Student: The target is an adenylyltransferase AadA C-terminal domain-containing protein from Paenibacillus algorifonticola: MKSILYDVQHASTDIIETPMYISLNLCRVLFYLREGAVSSKKEGGDWGMQALPSEYRPIIQHCLNEYSGSEDSTALNREKLTDFADYMLSEINKINRIAMD

The starting binder is a nanobody: QVQLVESGGGLVQPGGSLRLSCAASRSIADFDLYGWYRQAPGKERESVASHFFGGMTFYADSVKGRFTISRDNAKNTVYLQMNSLKPEDTAVYYCTTVEDEDDTVSWGQGTQVTVSS

The two are predicted to dock like this:
């Protein structure tokens, strides 16, 4: 029973074990911080496909496919997942370090 | 399935105040993220104010300093205090939240706010 806040705090280690869950929740958090959006994981991922650097689209699309139950045989690279988590935490911290109480 | 019911809308003169309420069918302390959106005729729905549990409160630039989101856990209710209302605040206001692990977004039916002389 993890909160969104817990997912952010542990993303760099957890994204390897549960990439779909962590990746989409990072998108939800950044969507909220930038736009005040109250969003589902699906909506967060959809926003991320449009708003984030294109190099992360394959990760986000894979996670969206898994979330919806669609087959996706793409193997996610551990190094790319770590890069994504680092990028997202950096963006979140630019905004949220003032708000993480 | 959480049910959200908004109330408190109405007709008010510019410079006036209204307090919107959003009664939830279960505890709002269980929600990580909740807030208020509005939609004016012919425009897209926009986020007005929201709260990330354990985090900061968001306000749209157009309402900062005039609107305040708050909650009363005992009454299971979220509020939007709207002061110094302007005609451009005229819209249907919707309460929304995301349920915990199921990732289900819930919306109220909306309450009309009209700011007019």
């Amino acid at each position: 029973m993890k909160s969104i806040l817990y997912d952010v705090q542990h993303a760099s280690t957890d994204i390897i074990e549960t990439p779909m869950y962590i990746s989409l929740n990072l998108c939800r958090v950044l969507f909220y911080l930038r736009e005040g959006a109250v969003s589902s994981k699906k909506e967060g991922g959809d926003w991320g496909m449009q708003a984030l650097p294109s190099e992360y689209r394959p990760i986000i699309q894979h996670c969206l496919n898994e979330y919806s139950g669609s087959e996706d045989s793409t193997a996610l690279n551990r190094e790319k997942l770590t890069d994504f988590a680092d990028y997202m935490l950096s963006e979140i911290n630019k905004i949220n370090r003032i708000a993480m109480d | 399935q959480v049910q959200l019911v908004e109330s408190g809308g109405g007709l008010v003169q510019p410079g006036g105040s209204l307090r919107l309420s959003c009664a939830a069918s279960r505890s709002i302390a269980d929600f990580d993220l909740y807030g208020w959106y509005r939609q004016a005729p012919g425009k897209e729905r926009e986020s007005v104010a929201s709260h990330f549990f354990g985090g900061m409160t968001f306000y749209a630039d157009s309402v900062k300093g005039r609107f305040t989101i708050s909650r009363d856990n005992a009454k299971n209710t979220v509020y939007l205090q709207m002061n110094s209302l302007k005609p451009e605040d005229t819209a249907v206001y919707y309460c929304t939240t995301v349920e915990d692990e199921d990732d289900t977004v819930s919306w109220g039916q909306g309450t009309q706010v009209t700011v007019s002389s």

How does it sit on the target?

Tutor: Every structure and outcome here is a computational prediction, not an assay result. Numbering is sequential along each chain, with no antibody scheme.

Binder L33, Y37, T96 and V98 gather around target V38, while framework S47 and CDR2's S50 hydrogen-bond to the backbone of target G36. Also in CDR2, F52 and F58 rest against target Y32. In CDR3, D103 forms a salt bridge with target K41 and a hydrogen bond with target Y67, and V105 lies against target S39 and S40. This is our first baseline, the design each variant is built on until a better one replaces it.

Student: What would you expect binder E101L to do to the strength of binding, if anything?

Tutor: Probably nothing: the prediction is about the same, so the baseline stays. Neither glutamate nor leucine makes lasting contact from this CDR3 position. Binder F53 picks up packing with target S3, and binder D103 with target Y67, without evident benefit.

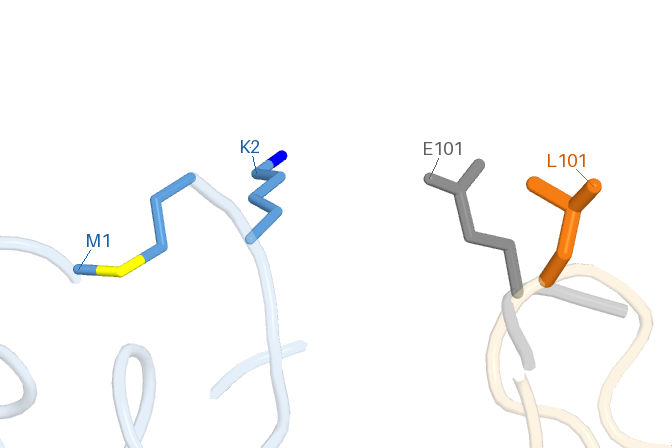
Binder E101L with target M1 and K2, showing the old side chain in gray, the new one in orange and target residues in blue. Each close-up shows one of several predicted models, with close polar atoms joined by dashes; some don't hold up in repeat predictions, and the text doesn't count them.

Student: Suppose S50D were present. Would the nanobody become a poorer binder?

Tutor: Yes, it is predicted to be poorer. The serine hydrogen-bonds to the backbone of target G36, whereas the aspartate variant cannot be placed reliably. A charge may be hard to accommodate against that backbone.

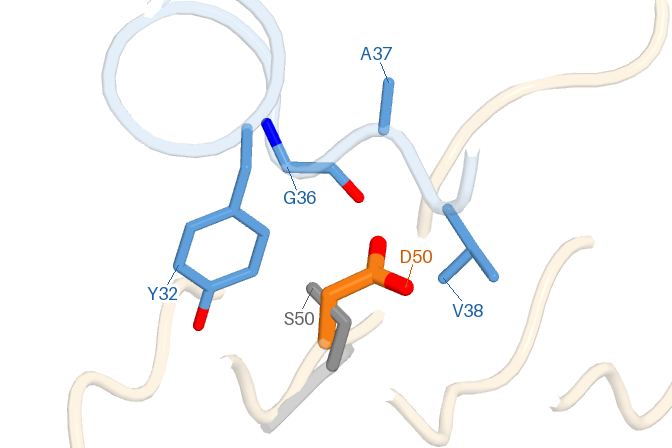
Binder S50D laid onto the baseline pose, with target Y32, G36, A37 and V38.

Student: Does combining D32L, G54A and G55D hurt or help binding?

Tutor: It is predicted to hurt. In the baseline, CDR1's D32 only grazes target I4, and the CDR2 glycines have no regular partner. The variant has no dependable pose, so the contacts don't explain the decline or single out an edit.

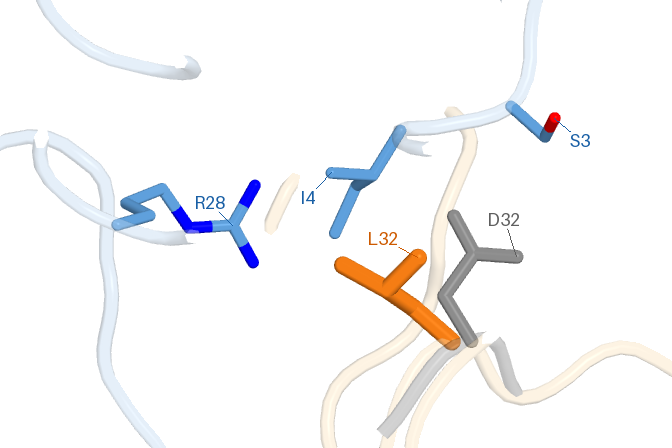
Binder D32L laid onto the baseline pose, with target S3, I4 and R28.

Student: If we introduce G55T, should we expect the binder to improve?

Tutor: Yes, improvement is expected, and this becomes the baseline. Threonine gives CDR2 a side chain that lies against target D7, where glycine has no lasting contact. The pose also shifts: binder D32 gains a salt bridge to target K41, and binder Y37 takes over bonding to the target G36 backbone from binder S47 and S50. Binder L33 leaves target Y32. The benefit may come from the new contact, the repositioning or both.

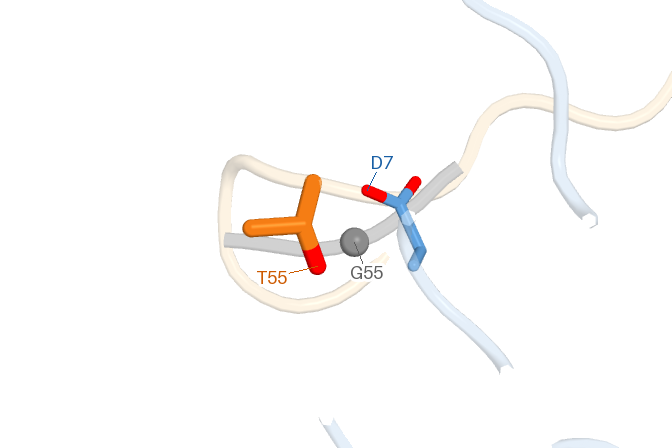
Binder G55T with target D7, the old binder laid onto the new pose.

Student: Does F58I compromise binding relative to the baseline?

Tutor: Yes, predicted binding suffers. In this pose, binder F58 spans target V29, Y32, L33 and N96. Isoleucine reaches only Y32 and L33 of that group, although binder M56 now meets target V29. The broad ring probably covers this largely hydrophobic helix face better.

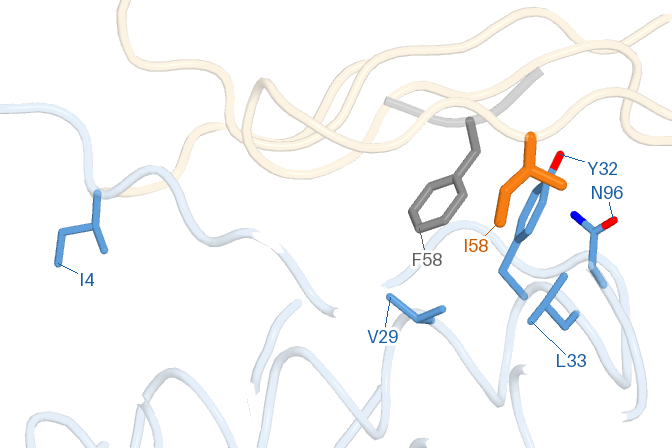
Binder F58I with target V29, Y32, L33 and N96.

Student: What would you expect from S50N?

Tutor: Little change in predicted binding, so serine stays. Binder S50 now touches target Y32 and hydrogen-bonds to it. Asparagine keeps the packing without the bond, suggesting that this bond is dispensable.

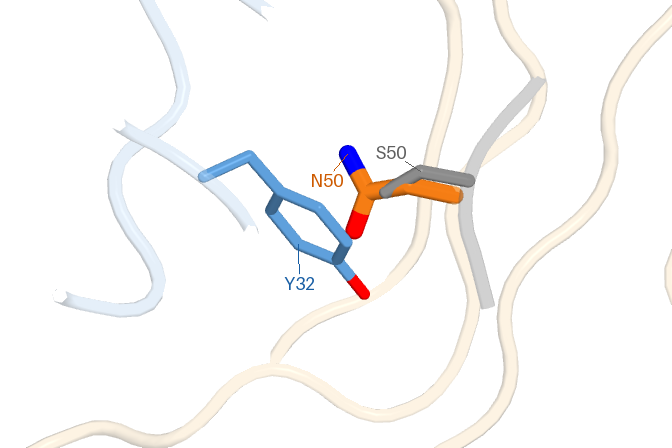
Binder S50N with target Y32.

Student: Suppose Y59F, D103N and V105A were present. Would binding be poorer?

Tutor: Yes, it is modelled as poorer, with a shifted pose. Binder D103 nestles against target S40, K41 and Y67, hydrogen-bonding to Y67 and the backbone of target K41 and K42. Asparagine here merely brushes S40. Binder V105 touches target V38 and S39, but alanine keeps only V38. Binder position 59 goes from no steady contact to grazing target N96. The CDR3 losses look the likelier cause, though the edits aren't separated.

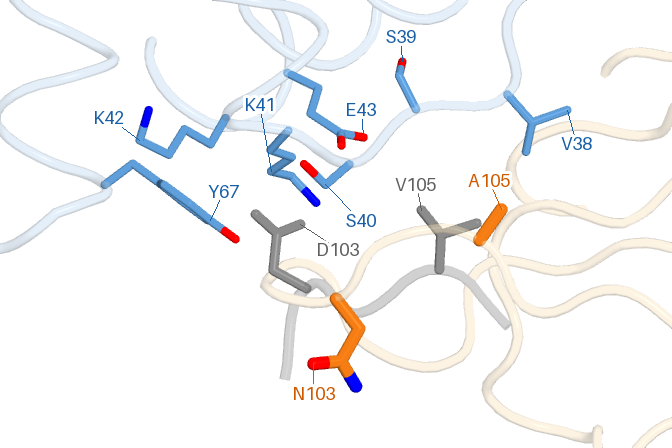
Binder D103N and V105A with target V38 through E43 and Y67.

Student: Does D103L hurt or help?

Tutor: It hurts predicted binding badly, leaving no reliable pose. Aspartate's carboxylate suits the backbone NH groups of target K41 and K42 and the hydroxyl of target Y67. Leucine's side chain cannot accept hydrogen bonds, so it presumably leaves this polar site unsatisfied.

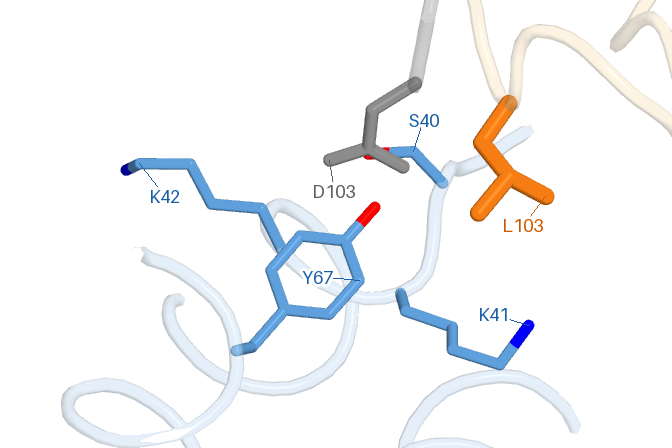
Binder D103L with target S40, K41, K42 and Y67.

Student: With S50F, F58I and Y59S, should we expect improvement?

Tutor: No, expect a decline. Binder F50 touches target Y32 and V38 but lacks serine's hydrogen bond, I58 again misses target V29 and N96, and binder position 59 stays out of contact. The pose shifts, parting binder V105 from target S39 and binder W107 from target V38. F58I is unfavorable alone, and its companions fail to rescue it.

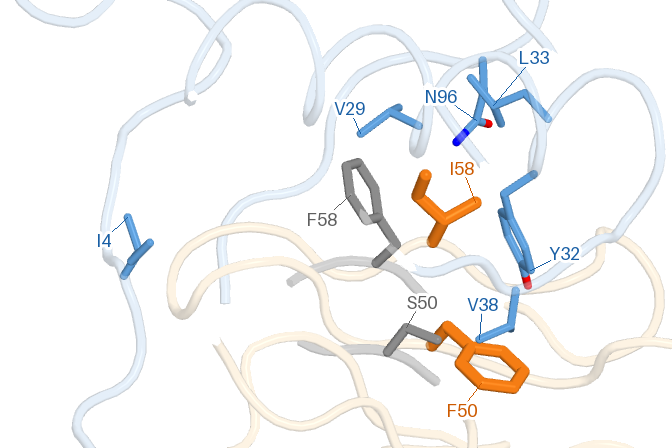
Binder F58I and S50F with target V29, Y32, L33, V38 and N96.

Student: Does F58V compromise binding?

Tutor: Yes, severely in the prediction. No trustworthy pose emerges to show the new contacts. Valine is smaller still than isoleucine, so it plausibly covers even less of the surface around target Y32 and L33 that phenylalanine occupies.

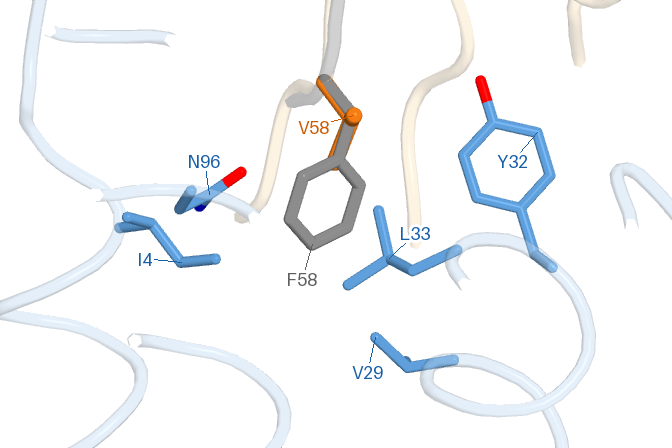
Binder F58V laid onto the baseline pose, with target V29, Y32, L33 and N96.

Student: What would S50E, F58G and D103T together do to binding strength?

Tutor: They are predicted to weaken it greatly, and the variant's placement is uncertain. The edits put a charge beside target Y32, remove the ring covering that helix and replace the carboxylate holding the backbone of target K41 and K42. Any of these could contribute.

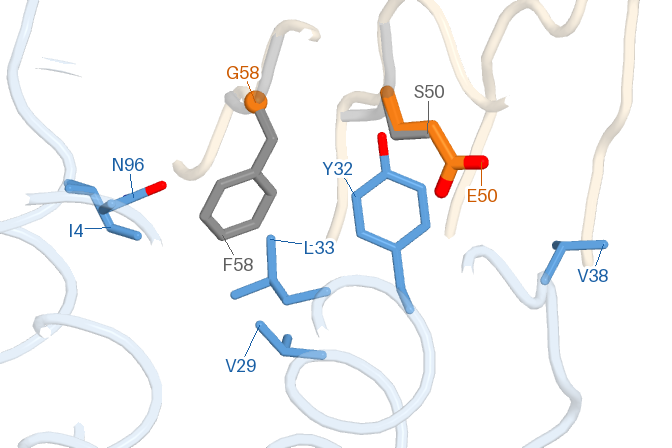
Binder F58G and S50E laid onto the baseline pose, with target V29, Y32, L33 and V38.

Student: Suppose V105E were present. Would this be a poorer binder?

Tutor: Yes, a far poorer one is predicted. Valine lies against target V38 and S39, whereas glutamate ends up near target E43. The pose shifts, and binder Y37 loses its packing with target G36. Repulsion between the acids, together with lost packing, is a likely explanation.

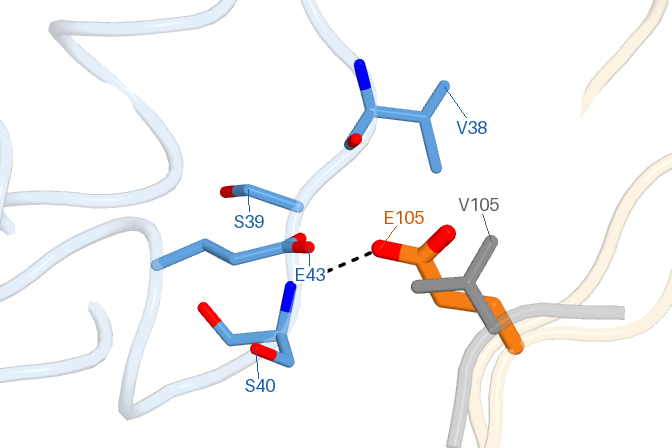
Binder V105E with target V38, S39, S40 and E43.

Student: Does D100E hurt or help?

Tutor: Neither, by the prediction, so the baseline stands. CDR3's D100 forms a salt bridge with target K41, while the longer glutamate only skims target K41 and Y67. That bridge seems to add little.

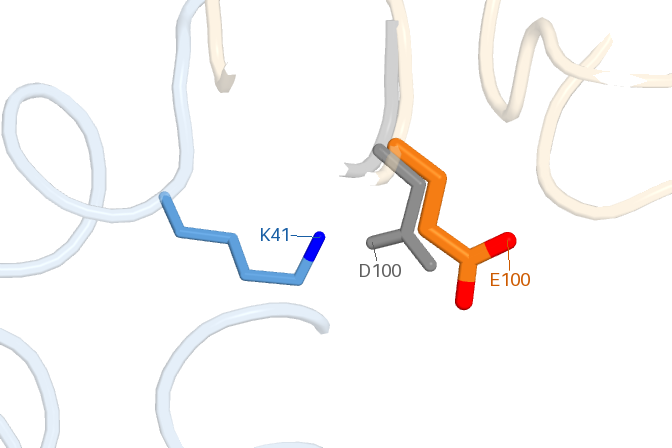
Binder D100E with target K41.

Student: If we introduce D103N alone, should the binder improve?

Tutor: No, a decline is expected. Asparagine touches and hydrogen-bonds to target S40 and Y67, but loses aspartate's hold on the backbone of target K41 and K42. The shapes are similar, so the site appears to prefer a charged acceptor to a neutral amide.

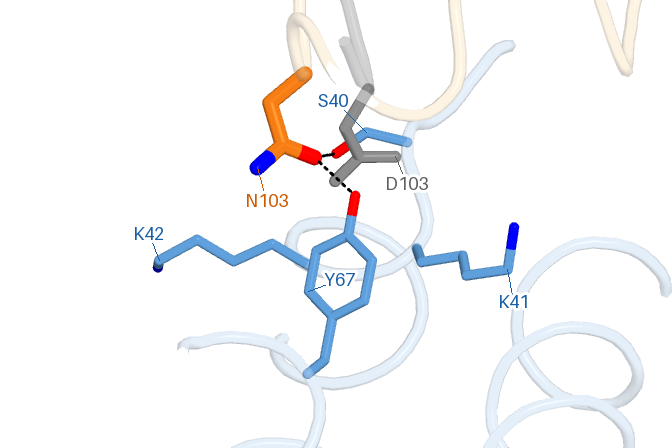
Binder D103N with target S40, K41, K42 and Y67.

Student: Do S50Y, F58D and V98I together compromise binding?

Tutor: Yes, computed binding falls sharply, with no credible pose. Binder S50 and F58 both lie against target Y32 in the baseline, while binder V98 lightly brushes target R28 and V38 through S40. Replacing the ring at 58 with a charge probably suits the hydrophobic patch poorly, but the larger residues at 50 and 98 may also matter.

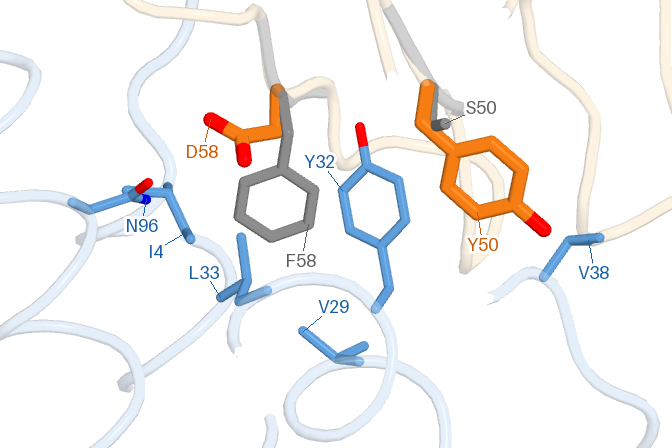
Binder F58D and S50Y laid onto the baseline pose, with target V29, Y32, L33 and V38.

Student: What would you expect L33I in the binder to do to binding?

Tutor: It is predicted to strengthen it, and joins G55T in the baseline. This CDR1 leucine touches target V38, and isoleucine keeps that contact while adding target R28. Its different branching may fit better against the arginine's aliphatic stem. The gain comes despite binder F58 losing target V29 and binder W107 losing target V38, so those particular contacts seem not to be essential.

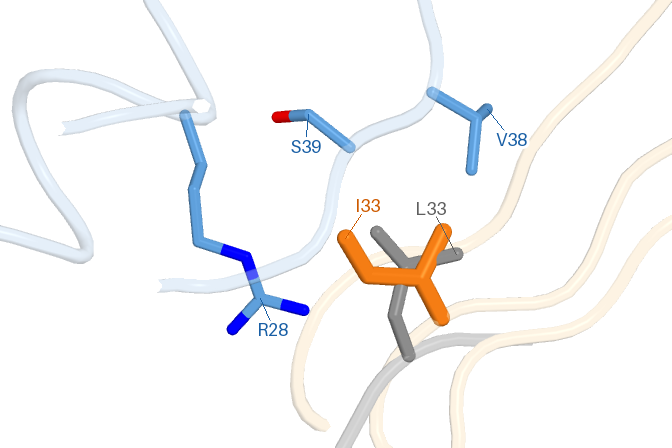
Binder L33I with target R28, V38 and S39.

Student: Suppose G54R, E99D and D100K were present. Would binding be poorer?

Tutor: No, it is predicted to be better, and all three edits enter the baseline. Unlike the glycine, binder R54 hydrogen-bonds through its backbone to target D7, and neighboring T55 gains a bond to D7 too. Binder K100 gives up aspartate's salt bridge with target K41, keeps its own backbone bond to that residue and adds a bond to the target S3 backbone. Binder position 99 has no steady partner before or after. The new hydrogen bonds may explain the gain, but no edit can be credited alone.

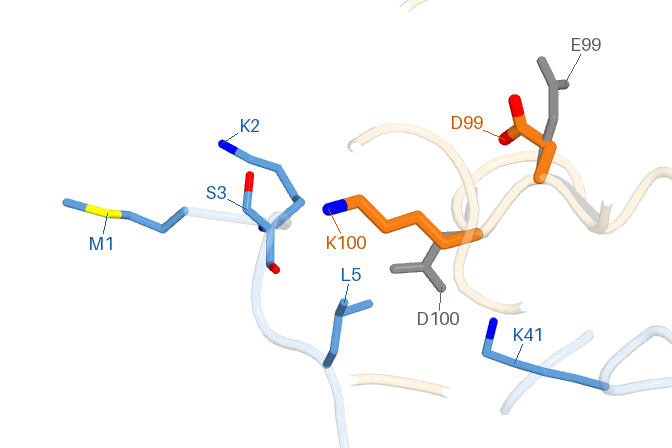
Binder D100K and E99D with target K2, S3, L5 and K41.

Student: Does combining D32P, F52W and K100R hurt or help?

Tutor: It hurts greatly in the prediction. Proline loses binder D32's salt bridges to target R28 and K41, and arginine loses binder K100's bonds to target S3 and K41. Binder W52 keeps phenylalanine's contacts with target V29 and Y32 and adds R28. Nearby, binder I33 leaves target R28, while binder D103 gains a bridge to R28 but releases the target K42 backbone. A disrupted polar network is a plausible cause, though each edit's share is unknown.

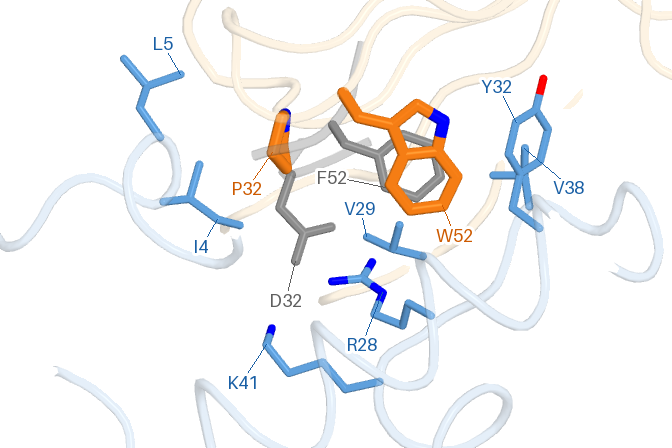
Binder F52W and D32P with target R28, V29, Y32 and K41.

Student: Which design comes out best overall?

Tutor: The one carrying L33I, G54R, G55T, E99D and D100K. It is predicted to bind far better than the start, and its interface is modelled with confidence: QVQLVESGGGLVQPGGSLRLSCAASRSIADFDIYGWYRQAPGKERESVASHFFRTMTFYADSVKGRFTISRDNAKNTVYLQMNSLKPEDTAVYYCTTVDKEDDTVSWGQGTQVTVSS

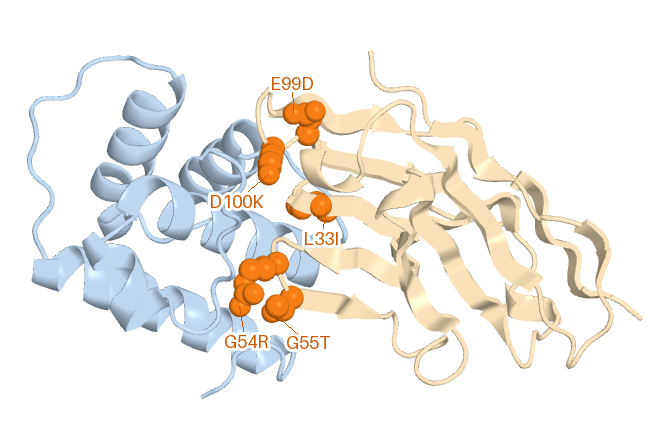
The whole final complex, with the target in pale blue, the binder in pale orange and side chains that differ from the start as orange spheres.

Student: So what does this target want from a binder?

Tutor: The predictions most clearly favor aspartate at binder 103, bonding to target Y67 and the backbone of K41 and K42, and phenylalanine at binder 58, covering the helix around target Y32 and L33. They also favor a nonpolar valine at binder 105 beside target S40, isoleucine at binder 33 against target R28 and V38, and threonine at binder 55 beside target D7. A small, neutral serine or asparagine serves at binder 50.

Binder R54, D99 and K100 are supported only as a group. Binder D32 pairs with target R28 and K41, binder Y37 holds the target backbone at G36 and V38, and binder F52 and F53 add aromatic packing around target V29, though no variant isolates their value.

The predictions argue against smaller aliphatic residues at binder 58, leucine or even asparagine at 103, and glutamate at 105 near target E43. Aspartate at binder 50 is also disfavored, at least in the starting pose.